# A minibinder at the helix and loop of a VOC domain protein

The target was a bacterial protein containing a VOC (vicinal oxygen chelate) domain. Its site centred on an alanine-rich helix and the loop and strand that follow. The binder was a helical miniprotein of 63 residues. No binder here was made or assayed, and all structures and binding effects were computed.

Target sequence: MTSSRLALFALLVADHDDAIDFFTRALRFRLVEDTDQGGGKRWVVVAPPGGQGGALLLARAVTERQRAQVGEQFGGRVGLFLETDDFAAQHAHMLAHGVRFAEAPRHEAYGTVAVFEDLCGNRWDLIQRRLAGLRHAGGIAARCRHSCGVWRPARSGYWGHPSPPSRPPCADPTPAR

Starting binder: MRWRRRYRRRFSREQLDYIREVLAQAGPGAAELYEDLVKYADLSPEDIAELRRIMRELYGYSQ

Predicted complex (target, then binder):
Amino acid sequence: MTSSRLALFALLVADHDDAIDFFTRALRFRLVEDTDQGGGKRWVVVAPPGGQGGALLLARAVTERQRAQVGEQFGGRVGLFLETDDFAAQHAHMLAHGVRFAEAPRHEAYGTVAVFEDLCGNRWDLIQRRLAGLRHAGGIAARCRHSCGVWRPARSGYWGHPSPPSRPPCADPTPAR
Amino acid sequence: MRWRRRYRRRFSREQLDYIREVLAQAGPGAAELYEDLVKYADLSPEDIAELRRIMRELYGYSQ
Repeated sequence: MTSSRLALFALLVADHDDAIDFFTRALRFRLVEDTDQGGGKRWVVVAPPGGQGGALLLARAVTERQRAQVGEQFGGRVGLFLETDDFAAQHAHMLAHGVRFAEAPRHEAYGTVAVFEDLCGNRWDLIQRRLAGLRHAGGIAARCRHSCGVWRPARSGYWGHPSPPSRPPCADPTPAR
Repeated sequence: MRWRRRYRRRFSREQLDYIREVLAQAGPGAAELYEDLVKYADLSPEDIAELRRIMRELYGYSQ
């Protein structure tokens, strides 16, 4: 029997290195591939730990149309679902790395779930299925219009310094805290 | 890889402000969330002390 699966999902990002840093450090994804294809093009693939399911192709937005879609690929709906076998550990790790959650974790009949935003603003479910339970993911995103947190770290101040800007802007936007 | 996981990470002020917001919004669930952060997030002793201070300020959480 021939089998097929969804192998890669393209996610538009503003910058490859920022996205790699977010997915690998904040979400514990693996960097599967990062190949220079010349001409400023890179083939960048990240995937959740454990080797289950498909992977993300991190596609840098280069046209105006593509840049307008960064963070808007799913029309404001939850468009991606990260399933974990340990919600408490994954959630705490993500919070400690500044991942924005739209809600506190909810314990539903199908499992534990919370909506979060990636670095671009796309909405995801983080979900751990209940043992032997049915999956009913996706219905919660429509009920929450406010986020309980903010994804805001300066690239250099939160994730370390993979590529800090070398020239400050005319006005320094650094938060006074 | 340029960045390695740090064993003695320090929160920036921006991160602390965010974590305070999350803990404040958690209401009755904040103690469990605080415990999850301490248990799972590989925080430095200094960061744990800051979280404890935040919990005390928000909820009167004892040390």

Initially, binder Y18, I19, V22 and L33 surrounded target L95. Binder F11 lay against target A96, and binder L37 and Y40 covered target A92, A88 and A89. A script chose the binder edits, and each mutant was built on and compared with the best so far, called the working design.

## The face of the target helix

The first mutant combined R2L, at a loop position with no steady contact, and A41W, where alanine grazed target A92 and A96. The pair was predicted to be severely damaging. No reliable pose emerged; an indole may have been too bulky against the helix, though its effect was not isolated.

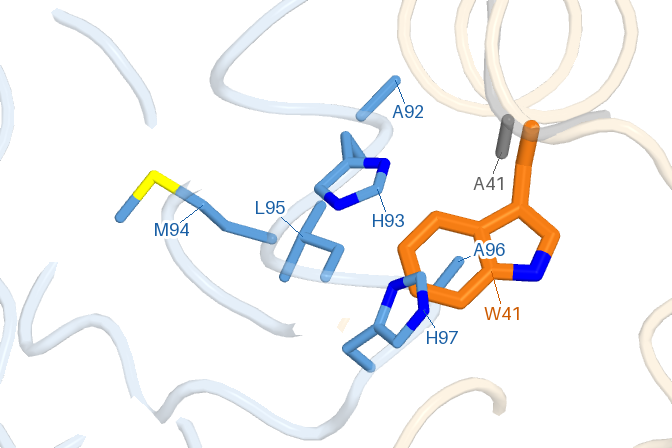
A41W laid onto the earlier pose near target A92 and A96, with the old side chain gray, the new one orange and target residues blue. In every panel, a dashed line is a polar contact in that particular model; the text goes by what most predictions agree on, which may be fewer bonds.

L33I and D36A altered helix 2, where leucine rested on target L95 and aspartate brushed target A88 and A92. Predicted affinity increased greatly, and this became the working design. In a shifted pose, binder I33 packed against target H91 and P105, and binder A36 against target A88. Removing a charge from a nonpolar patch and reshaping its hydrophobic neighbour could both have helped.

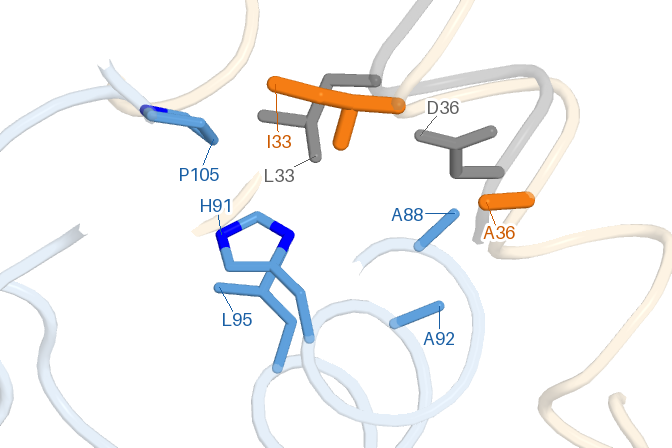
L33I and D36A beside target A88, H91, L95 and P105.

L37F enlarged the leucine covering target A92, alongside M1Q, E21R and Q25R at positions without steady contacts. This mutant was expected to reduce affinity sharply. Its placement was uncertain, and crowding by the phenyl ring was only one possible cause.

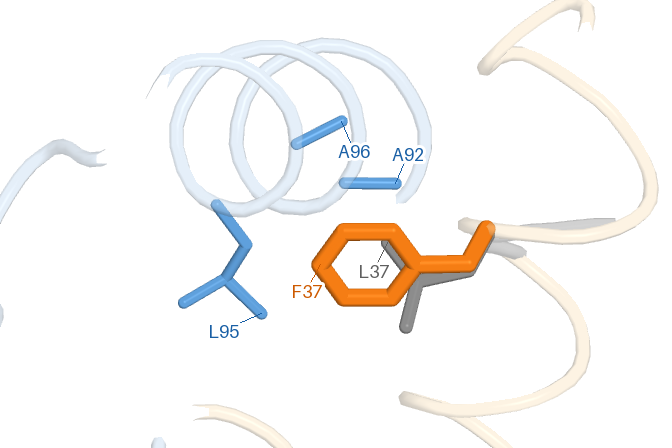
L37F laid onto the earlier pose near target A92, L95 and A96.

## The target loop and the flanks of the helix

M1Q, still away from the interface, was paired with Y18N. The tyrosine had packed against target L95 and R100 and hydrogen-bonded to the backbone of target F101. The edits were predicted to be tolerated, with no clear gain, and were not kept. Asparagine lost L95 but retained the other contacts. Binder E21 formed a salt bridge with target R100, while binder Q15 and V22 reached target G98 and A104, perhaps compensating for the missing ring.

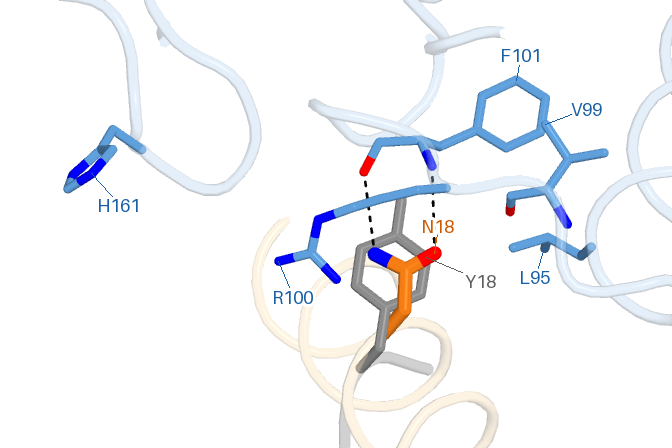
Y18N beside target L95, V99, R100 and F101.

E32K reversed a charge that skimmed target H107, while I33M replaced the isoleucine on target H91 and P105. Predicted affinity decreased steeply. Lysine found no steady partner, and methionine only grazed H91 and P105. As the pose shifted, new polar contacts formed, but binder F11 left target A96 and binder Y18 lost target R100 and F101. The flexible methionine may have anchored helix 2 less well.

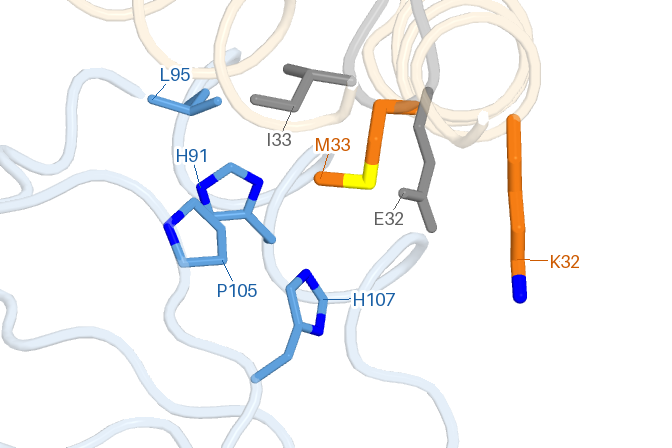
I33M and E32K near target H91, P105 and H107.

Another mutant carried E32A at the edge near target H107, A36R at the contact with target A88, and M1Q and L58A outside the interface. It was predicted to diminish binding severely. No convincing complex formed. Arginine plausibly fitted poorly where a methyl group had sat, although losing L58 might also have loosened the binder's fold.

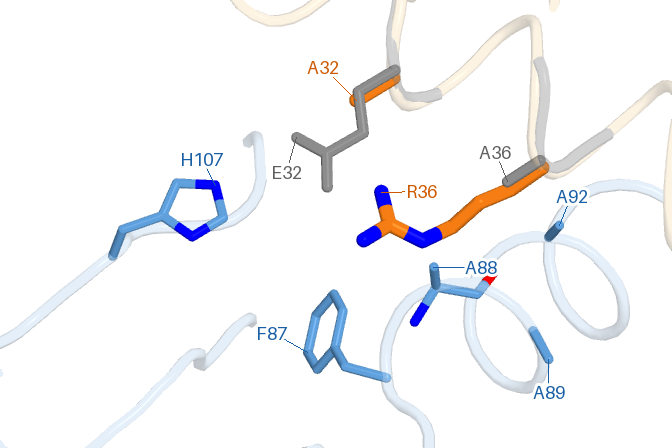
A36R and E32A laid onto the earlier pose near target A88 and H107.

Q15Y replaced a glutamine lightly touching target A96 and G98, and A36Q lengthened the side chain on target A88; M1Q and E21R changed residues with no steady partners. Together they were predicted to be strongly damaging. Binder Y15 hydrogen-bonded to the backbone of target L95 and V99, Q36 still met target A88, and R21 approached the like-charged target R100. However, binder Y18 and V22 slipped off target L95, and Y40 off target A88. The new contacts apparently did not repay the lost packing.

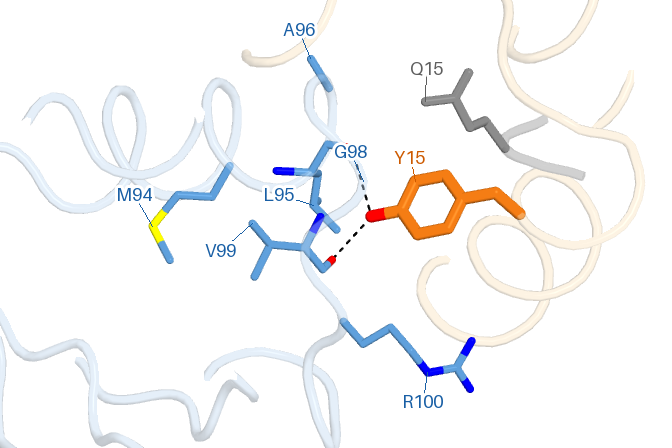
Q15Y beside target L95, G98 and V99.

F11W and Y40W enlarged the rings on target A96 and on target A88 and A89, respectively. They came with A36E, also over target A88, and E21V, which had no steady contact. A large decrease in affinity was predicted, with no dependable pose. Extra bulk and a restored carboxylate may both have suited the alanine-rich surface poorly.

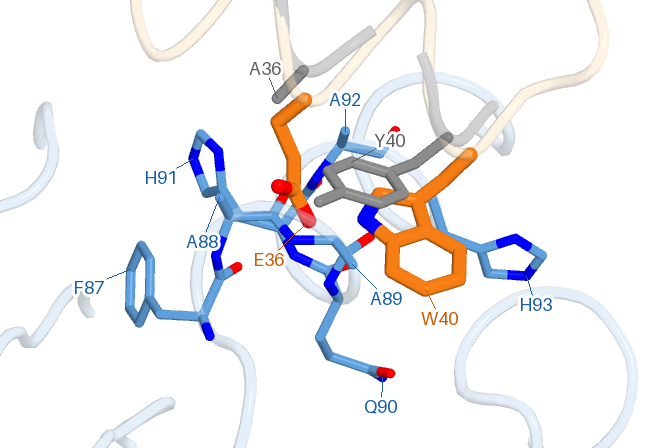
Y40W and A36E laid onto the earlier pose near target A88, A89 and A92.

Y18F and Y40F removed the hydroxyls from two tyrosines, the first contacting target L95, R100 and F101, the second target A88 and A89. The pair was expected to reduce affinity greatly. The binder could not be placed with confidence. Since both tyrosine and asparagine had bonded to the target backbone from position 18, losing a polar group there may have mattered, but Y40F could also have contributed.

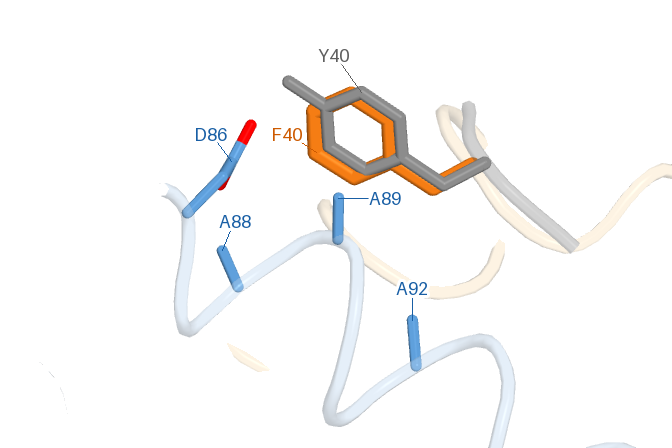
Y40F near target D86, A88, A89 and A92.

E32K, beside target H107, returned with Y40R, which replaced the ring on target A88 and A89. Predicted affinity fell markedly. Binder K32 had no steady contact, while R40 moved to target H93 and A96, hydrogen-bonding to H93 but nearing the positive target R28. Binder Y18 also left target L95. Charge repulsion and the shifted pose probably outweighed the new bond.

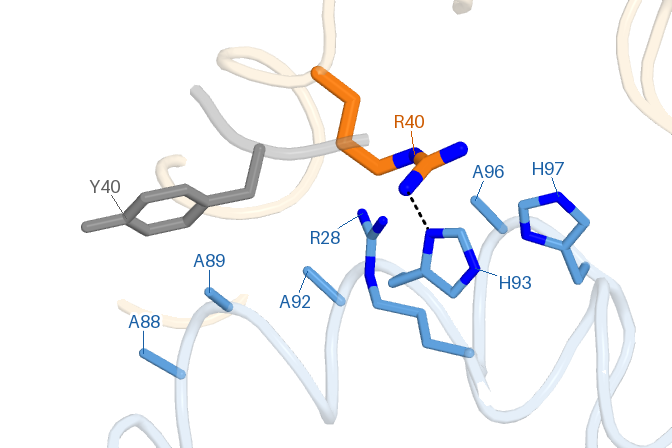
Y40R among target R28, A88, A89, H93 and A96.

## Helix 1 along the target loop

Y18N, at the contact with target L95, R100 and F101, was now combined with E21R, where glutamate had no steady partner. This combination was predicted to be advantageous and became the working design. The pose shifted, binder N18 hydrogen-bonded to the backbone of target V99, and binder L37 gained target L95. Binder R21 sat near target R100, so charge pairing did not explain the gain. Each edit had appeared earlier without an improvement, suggesting that their value depended on context.

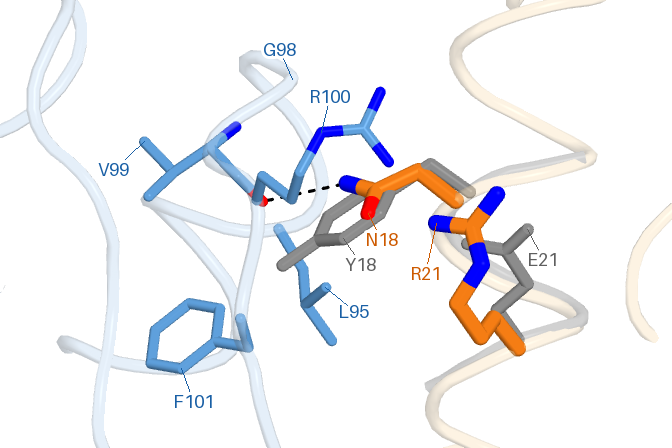
Y18N and E21R near target V99, R100 and F101, with the old binder laid onto the new pose.

V22D put an acid in place of the valine on target L95, and Q25L replaced a glutamine that now hydrogen-bonded to the backbone of target A104. The mutant was predicted to diminish binding substantially. Aspartate remained against L95, leucine merely brushed A104, and binder N18 lost its bond to target V99. Pressing a charge against leucine while giving up backbone bonds was probably costly.

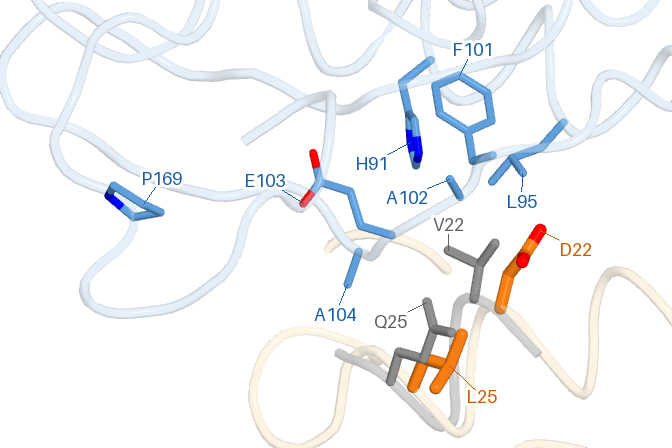
V22D and Q25L near target L95 and A104.

F11Y changed the ring on target A96, and Q15Y the light contact with target A96, H97 and G98. With them came Q25R, at the bond to target A104, and A24E, off the interface. Expected affinity decreased drastically. The binder adopted a different pose, with Y11 on target H91, A104 and P105, and Y15 on target F87, A88 and H91; E24 and R25 had no steady contacts. The tyrosines may have favored a competing, poorer arrangement.

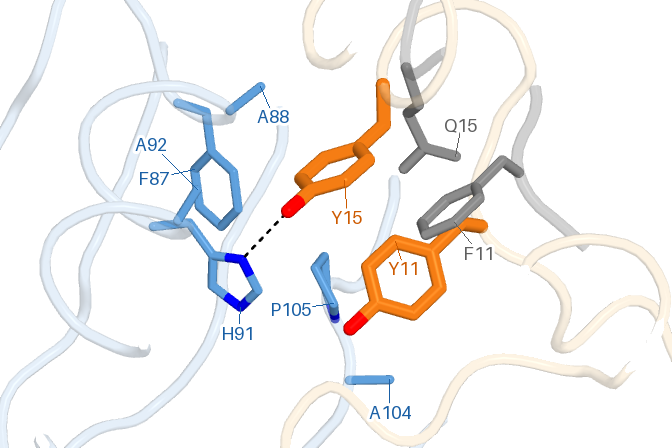
Q15Y and F11Y near target F87, A88, H91 and P105, with the old binder laid onto the new pose.

## The rim and the binder's loops

E32L and L43Y altered glancing contacts with target H107 and A96, respectively, while Y59I and G60S lay outside the interface. The set was predicted to be highly damaging. No trustworthy pose resulted, and these sparse contacts did not explain why.

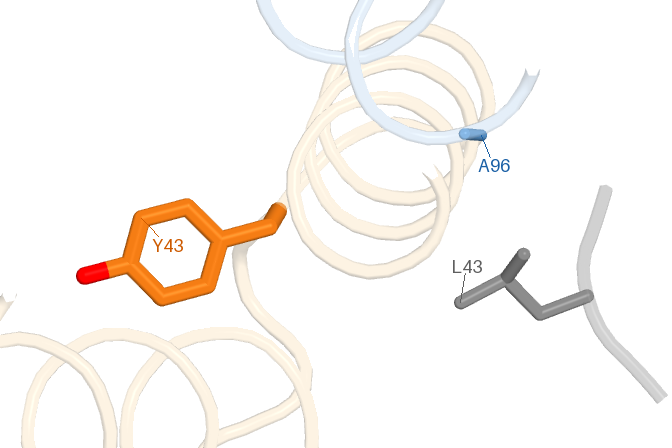
L43Y laid onto the earlier pose near target A96.

A26L enlarged a binder alanine grazing target A104, and I33T replaced the isoleucine on target H91 and P105. Predicted affinity dropped sharply, and the pose was unresolved. Threonine preserved the branching but offered less nonpolar surface, a possible liability alongside crowding from leucine.

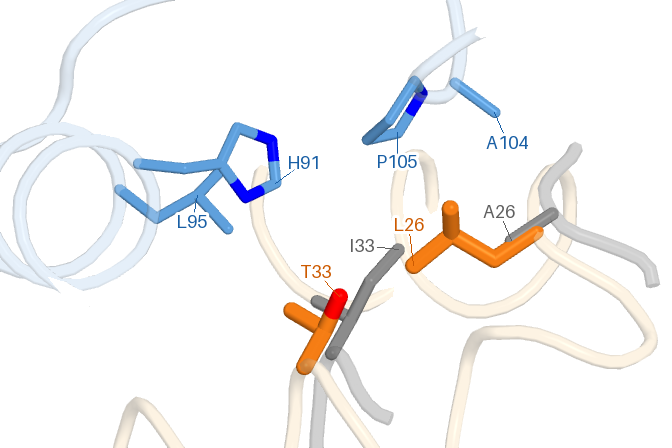
I33T and A26L near target H91, A104 and P105.

F11L trimmed the side chain on target A96, and Q15I replaced the glutamine skimming target A96, H97 and G98. R5P and S44T changed loop residues without steady contacts. This mutant was predicted to boost binding and was kept. Binder L11 stayed on target A96, I15 packed against target A96 and G98, and P5 and T44 had no steady partners. In the shifted pose, binder W3 gained target D21, F22 and A26. Aliphatic packing and this added patch may both have helped, though no edit was isolated.

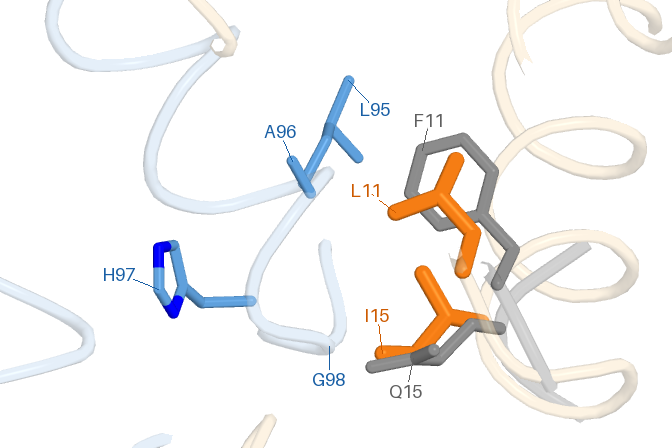
Q15I and F11L near target A96, H97 and G98, with the old binder laid onto the new pose.

## The interface as a whole

That mutant was the best overall, carrying R5P, F11L, Q15I, Y18N, E21R, L33I, D36A and S44T. Its interface was modelled with confidence, and its predicted binding far exceeded that of the starting design.

Final binder: MRWRPRYRRRLSREILDNIRRVLAQAGPGAAEIYEALVKYADLTPEDIAELRRIMRELYGYSQ

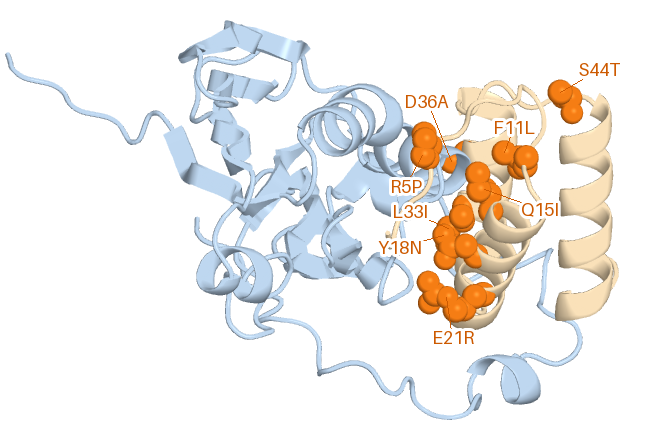
The final complex, with the target pale blue, the binder pale orange and side chains that differ from the start as orange spheres.

The predictions favored close nonpolar coverage of the target helix: binder I19, V22 and L37 around target L95, L11 and I15 at target A96, I33 against target H91 and P105, and a small A36 beside Y40 over target A88. The target loop suited side chains that could hydrogen-bond to its backbone, with binder N18 reaching V99 and R21 reaching F101 despite the nearby R100. Binder W3 and Y7 extended the interface to the target helix bearing D21, F22 and R25.

The predictions disfavored mutants with charges at binder positions 22, 36 or 40, larger rings at 11, 15, 37, 40 or 41, methionine or threonine at 33, loss of E32, or removal of both hydroxyls at 18 and 40. Because edits came in groups, these cautions applied most firmly to the combinations tried.